What a Minibinder Needs to Suit Ribonuclease VapC

The surface covered here is a largely helical patch, bordered by strands and loops, on ribonuclease VapC from Polaromonas sp. A 65-residue minibinder lies across it with two helices. All structures and binding outcomes below come from a prediction model, and none has been measured.

Target sequence: MKLVDTCIWIEVTSDTATGQAYKRLLNEPHKLMISTMVVYELRKWLARHMESEAADELMTLVLTAYVVEPTSTIALQAAELSRAHKLHAMDALIYATALEHDAELVTCDAHFKDLPQVDYTAKAK

Starting binder: MILSDEQVKKIDELFAEFLIQLKEAREEVKKMGASKKEKREIMKSASFEIVFAFRKKTRAIYAEN

Here is the predicted structure of the unmutated complex.
Amino acid sequence: MKLVDTCIWIEVTSDTATGQAYKRLLNEPHKLMISTMVVYELRKWLARHMESEAADELMTLVLTAYVVEPTSTIALQAAELSRAHKLHAMDALIYATALEHDAELVTCDAHFKDLPQVDYTAKAK
Amino acid sequence: MILSDEQVKKIDELFAEFLIQLKEAREEVKKMGASKKEKREIMKSASFEIVFAFRKKTRAIYAEN
């Protein structure tokens, strides 16, 4: 399974060139995980960039992915990963969630580039 | 998490039902004689119920392992 980061969801929901490569995965919800931290970040971003109705429609589809809640185990791992890899708190929590669930983190955030269990895609220019 | 071919098939069927339910809800709301604002709130509530039911059913399938 793939745990999809906020930046990839933004590209998909905005129908960018980068997002189009991932758009078909929305029809395969059994392949997708999303952390509740990403749900929070994505809904905030959508609220700033579109009407509430459109944001709610996109979130309804996104929430068909397997939603993963944080645990104390994930939080303890995230604290170590944040220090070891100089990740901000939210990024460390998302990465720890992917590692705990044996999921590949799918991201276009260069802070994750070259980390284990990461599928990094640079955004199209 | 590793899913069997049978589990994947069940989830695909539930997802197809989800898309149909969502389409039907949009069509029902569009026919209503309510204001645009009322239609948005009704559709939001219906969409939440539809995705919540989908997630409850798929969680039961994931738990079969």

Each design is made from, and compared with, the best so far, called the reference. Substitutions are always in the binder, and target residues are marked as such.

1. Problem: How does V8A/F15K/L22N compare with the starting binder? Solution: It ranks far lower, and the model cannot place it reliably. In the reference, all three residues face the target from the first helix: V8 touches target H30, F15 lies against target N27, P29, L61 and T64, and L22 meets target T60. Shrinking one nonpolar side chain and making the others charged or polar probably removes too much hydrophobic contact, though their separate effects are unknown.

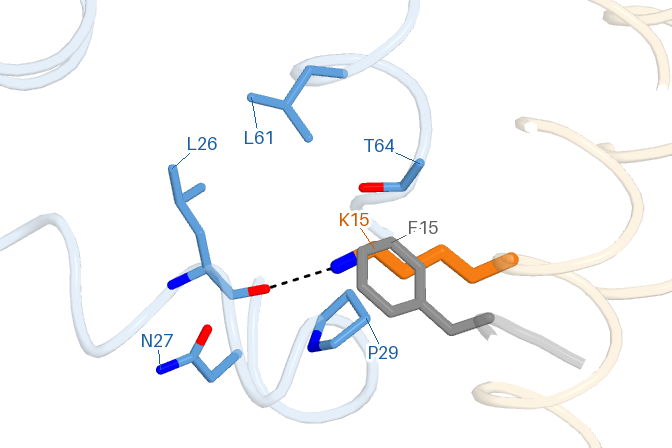
F15K beside target N27, P29, L61 and T64, with the old side chain gray, the new one orange and target residues blue. Throughout, dashed lines are the polar contacts of just the one model drawn; only those that persist from model to model count as bonds in the text.

2. Problem: What does F18I/R59V/Y62I do? Solution: It is predicted to diminish binding greatly, leaving no dependable pose. F18 had covered target T60 and T64. On the second helix, R59 and Y62 had rested against target Y66, with R59 also hydrogen bonding to the backbone of target V67. Valine's side chain cannot form that bond, and the shorter, branched replacements may lack the necessary reach.

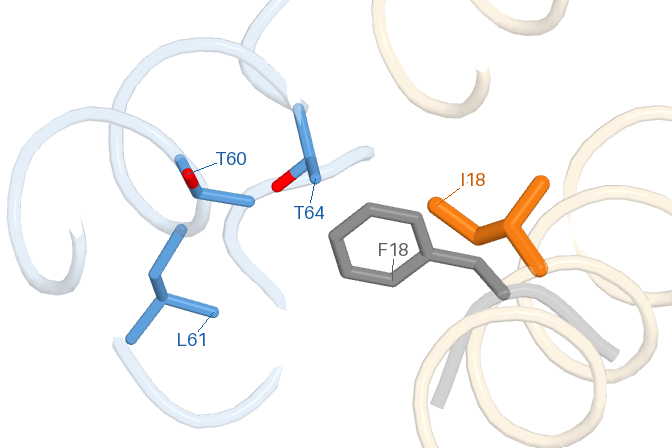
F18I near target T60, L61 and T64.

3. Problem: How does F15K/F54I/R59F fare? Solution: The calculation strongly disfavors it. K15 keeps target L61 and T64 but loses N27 and P29. I54 trades target P29 and T64 for T60, while F59 holds no lasting contact. The binder shifts, making new contacts through L19, L22 and M43 but pulling F18 off the target. The original rings and arginine may together hold the helices in register.

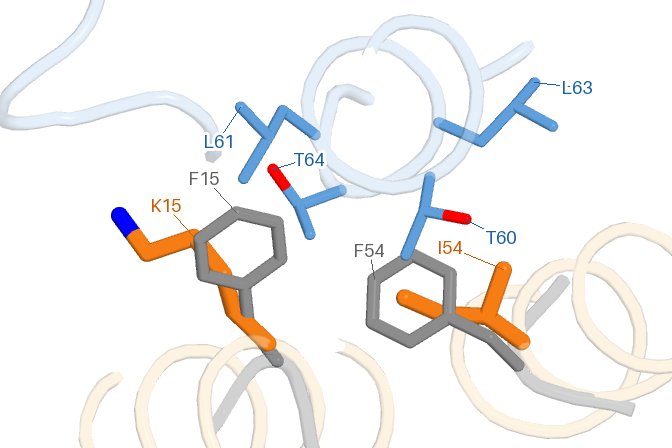
F15K and F54I by target T60, L61, L63 and T64, with the old binder overlaid on the new pose.

4. Problem: What follows from E17D, in the first helix? Solution: It is predicted to boost binding and becomes the reference. Neither acid keeps a contact with the target, so any effect is presumably indirect. Elsewhere, D12 gains a salt bridge to target K31, and F15 moves from target N27 to H30, from which V8 and I11 withdraw. The new charge pair may help, but the contacts do not show why a shorter side chain at 17 produces it.

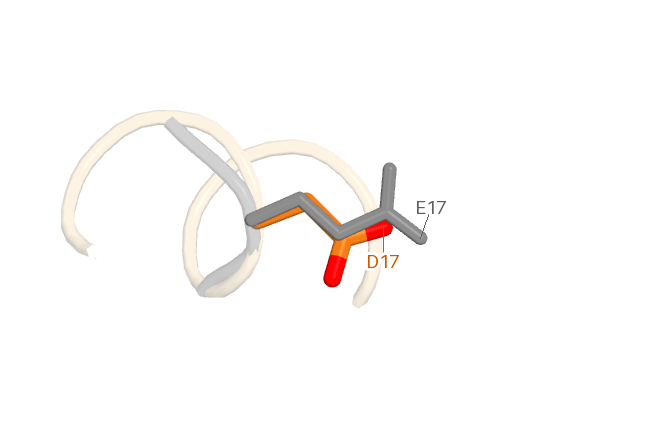
E17D, with no target residue near enough to draw.

5. Problem: Where does R26Y/R55K/Y62H rank? Solution: It falls far below the reference. Position 26 stays clear of the target, and H62 still meets target Y66. The clearest change is at 55, where arginine lay against target L63 and V67 but lysine only grazes that strip. This loosening may matter, although the other substitutions could contribute.

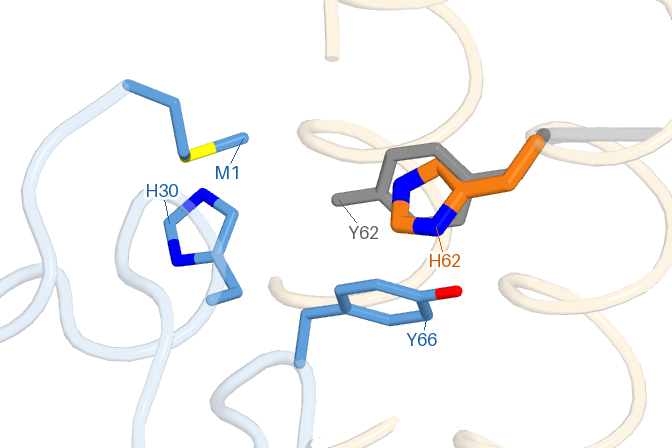
Y62H among target M1, H30 and Y66.

6. Problem: What is the effect of F18H/V51Q/R55I? Solution: By the model, this design is much less likely to bind, and its placement is uncertain. F18 had covered target T60 and T64, V51 had touched target L63, and R55 had reached both L63 and V67. Histidine and glutamine bring polar groups to a patch rich in methyl groups, where shedding water may cost more than it returns.

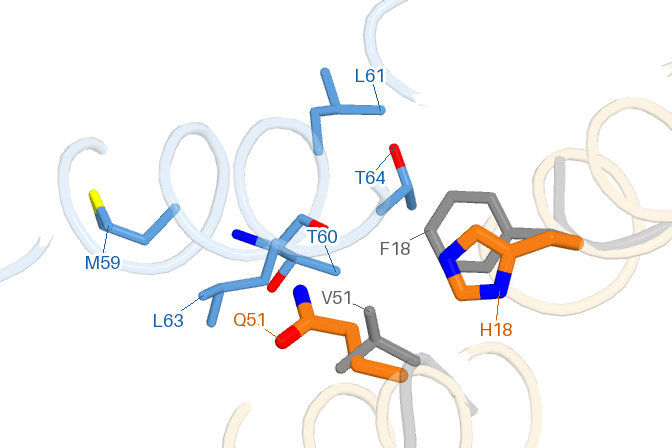
V51Q and F18H near target T60, L63 and T64, with the variant overlaid on the earlier pose.

7. Problem: How does I11T compare? Solution: Its rank is essentially unchanged, so the reference stays. Isoleucine and threonine both merely brush target H30, which suggests that this peripheral position does not need a large hydrophobic side chain.

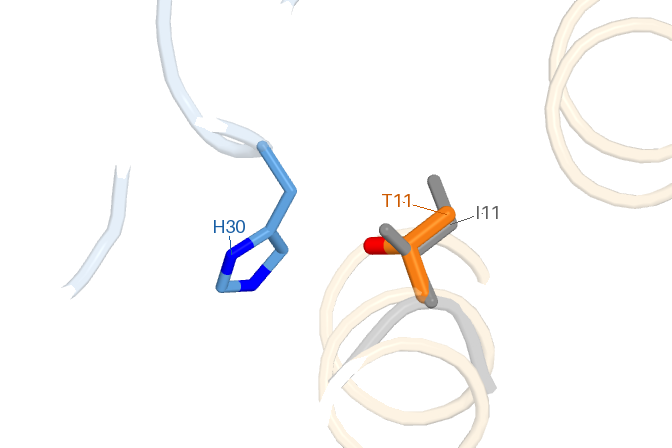
I11T next to target H30.

8. Problem: What happens with F15L/F54Y/R59K? Solution: The design is far inferior by the score. Positions 15 and 54 both keep target T64 but lose H30. K59 only skims target E69, giving up arginine's hydrogen bonds to target Y66 and the V67 backbone. L3, V8 and I11 settle against target H30, while D12 loses its bonds to H30 and K31. Even conservative exchanges can apparently disturb a polar network: lysine retains arginine's charge but lacks its broad hydrogen-bonding head.

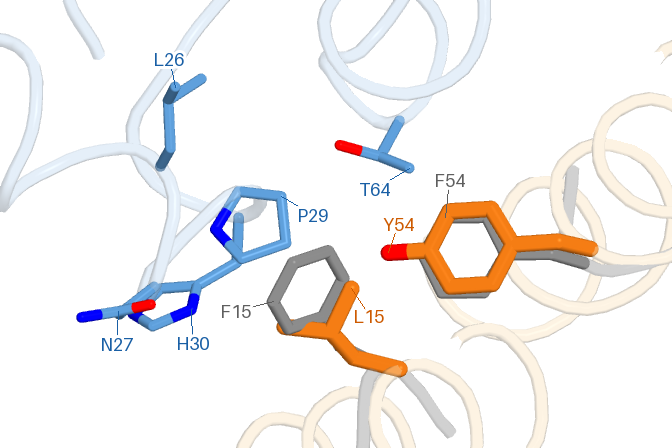
F15L and F54Y around target P29, H30 and T64.

9. Problem: How is F18L/L22I/Y62E judged? Solution: It is heavily disfavored by the calculation. L18 retains target T64 but loses T60, which I22 still touches. E62 stays against target Y66 and adds a hydrogen bond to it. Elsewhere, binder M1 leaves target M33 and Y66, and K44 loses its salt bridge to target D56. These scattered losses plausibly outweigh the new bond.

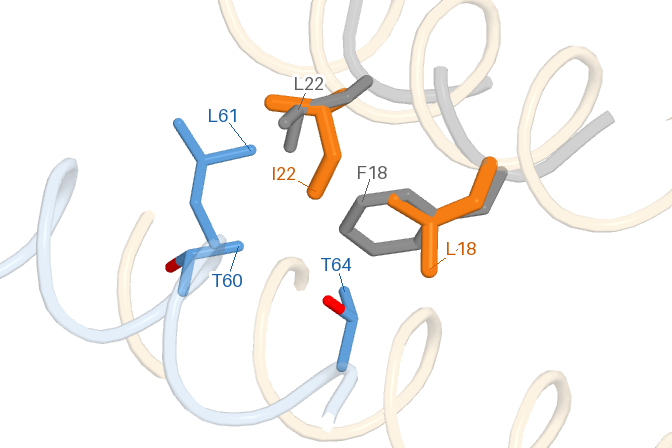
F18L and L22I beside target T60, L61 and T64.

10. Problem: What does I11T/M43R/V51L bring? Solution: It ranks higher, and all three substitutions enter the reference. R43 forms a salt bridge with target E53, where methionine had no lasting contact. L51 spans target T60, L63 and T64, whereas valine reached only L63, although K44 loses some contact with target D56. Since I11T alone was neutral, the charge pair, the fuller hydrophobic fit or both probably explain the gain.

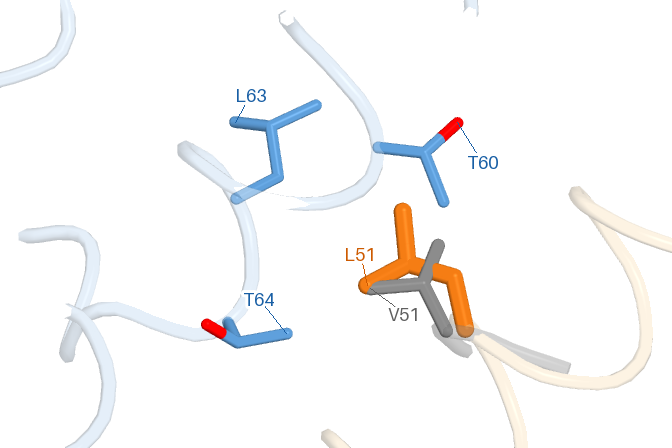
V51L against target T60, L63 and T64.

11. Problem: How does R26K/F52A/Y62I perform? Solution: The score puts it about level, and the reference stands. Position 26 grazes target E57 either way, and position 52 stays off the target. I62 loses tyrosine's hydrogen bond to the target H30 backbone but still leans on target Y66. That bond and the aromatic ring seem dispensable here, which points toward F18I or R59V as the trouble in design 2.

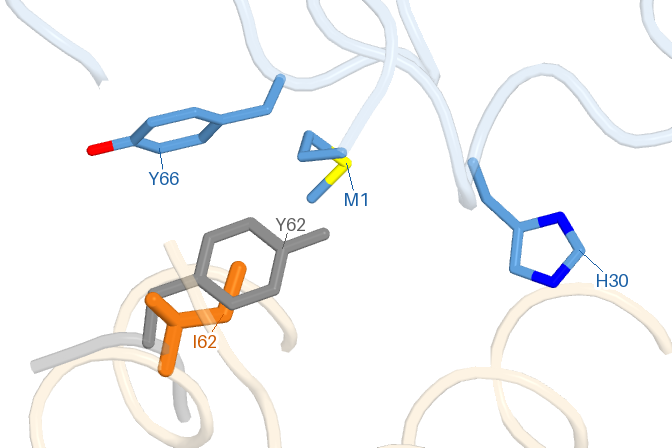
Y62I near target M1, H30 and Y66.

12. Problem: What does F15H do by itself? Solution: It is predicted to diminish binding. Histidine keeps target H30 and T64 and even hydrogen bonds to H30, but loses target P29. This isolated change suggests that a nonpolar ring against the proline is worth more than the added bond, consistent with the poor ranks of the K15 and L15 designs.

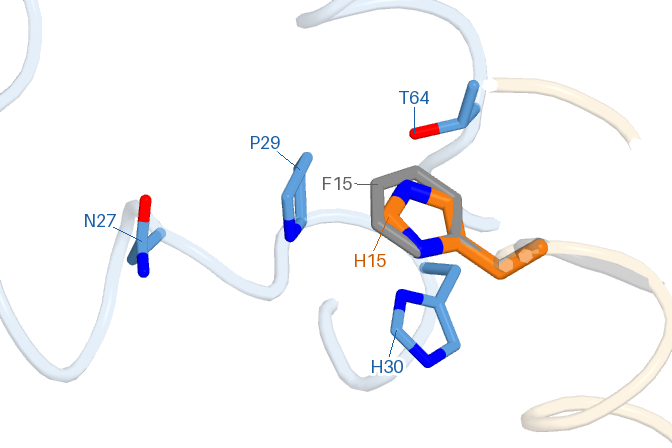
F15H among target N27, P29, H30 and T64.

13. Problem: And R26K by itself? Solution: The calculation shows no real preference, so the reference is kept. Both positive side chains, on the first helix, make only glancing contact with target E57, probably too little for their shapes to matter.

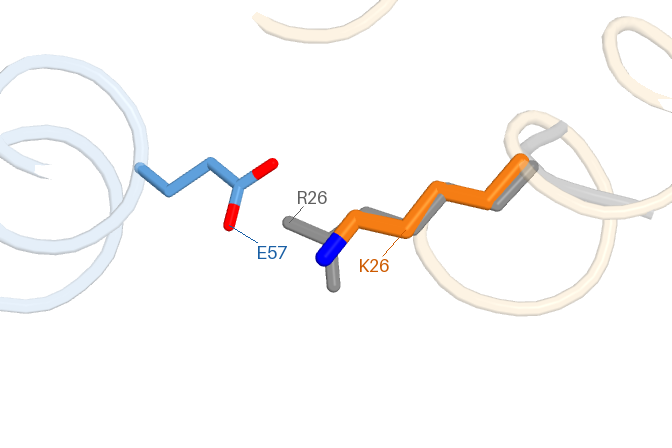
R26K near target E57.

14. Problem: How does F15K/R43G/R59Y rank? Solution: It drops far lower, with no trustworthy pose. The substitutions remove the ring covering target P29, H30 and T64, the salt bridge to target E53, and the arginine that engaged target Y66, V67 and E69. Glycine may also destabilize the second helix. Any of these could contribute.

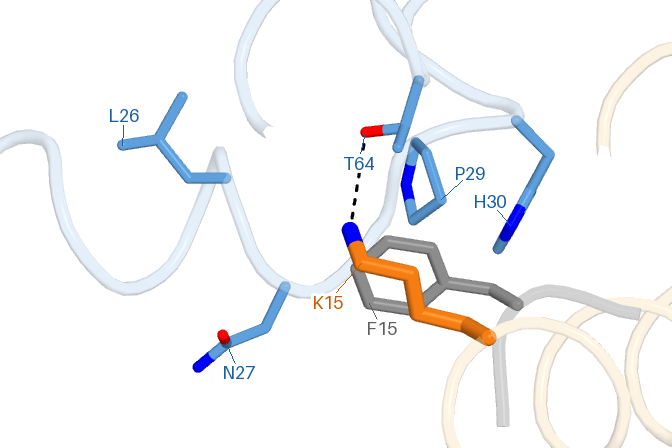
F15K by target N27, P29, H30 and T64.

15. Problem: What comes of S47A/F48A/R55Q? Solution: By the model, it is more likely to bind, and it becomes the reference. Position 47 still just brushes target T60, and position 48 has no steady contact before or after. Q55 exchanges arginine's contact with target V67 for a hydrogen bond to the target L63 backbone. That bond may help, as may alanine's preference for helices, but neither is tested separately.

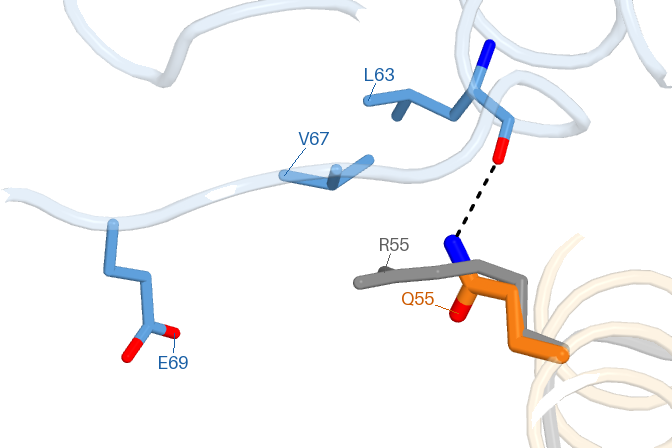
R55Q beside target L63, V67 and E69.

16. Problem: What is the result of K9E/R43M/L51V? Solution: Predicted binding is greatly diminished, and no reliable pose emerges. K9 had no lasting target contact. The other substitutions undo the salt bridge to target E53 and shorten the side chain spanning target T60, L63 and T64. This agrees with design 10, although the charge reversal at 9 could also hurt.

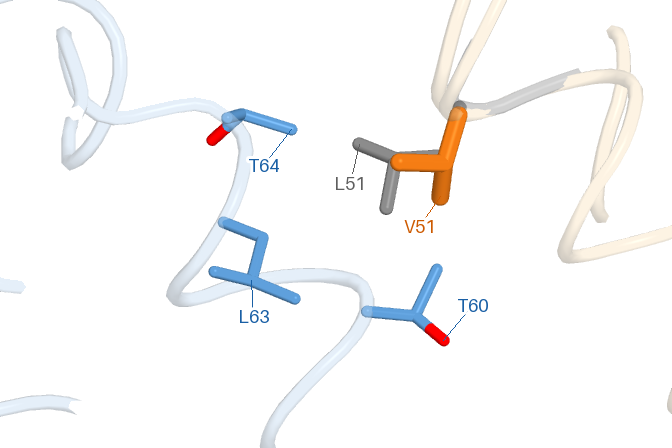
L51V near target T60, L63 and T64, with the variant overlaid on the earlier pose.

The best overall is design 15, which carries I11T/E17D/M43R/S47A/F48A/V51L/R55Q. It ranks far above the starting binder, and its interface is predicted with confidence.

Final binder: MILSDEQVKKTDELFADFLIQLKEAREEVKKMGASKKEKREIRKSAAAEILFAFQKKTRAIYAEN

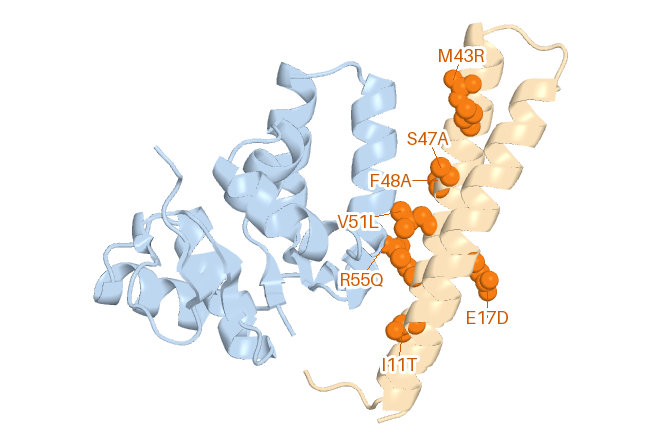
The final complex, with the target pale blue, the binder pale orange and side chains that differ from the start as orange spheres.

The predictions favor a hydrophobic center over target P29, T60, L63 and T64, supplied by phenylalanines at binder positions 15, 18 and 54 and leucines at 22 and 51. Around it they favor complementary charges: D12 for target K31, R43 for target E53 and K44 for target D56. R59 and Q55 offer hydrogen bonds to the target backbone at V67 and L63, while R59 and Y62 cover target Y66.

Position 62 appears to accept isoleucine, 11 accepts threonine and 26 accepts lysine. Aspartate is preferred at 17, for reasons that remain unclear. The calculations argue against polar or smaller residues in the center and against replacing R59, though among these warnings only F15H was tested alone.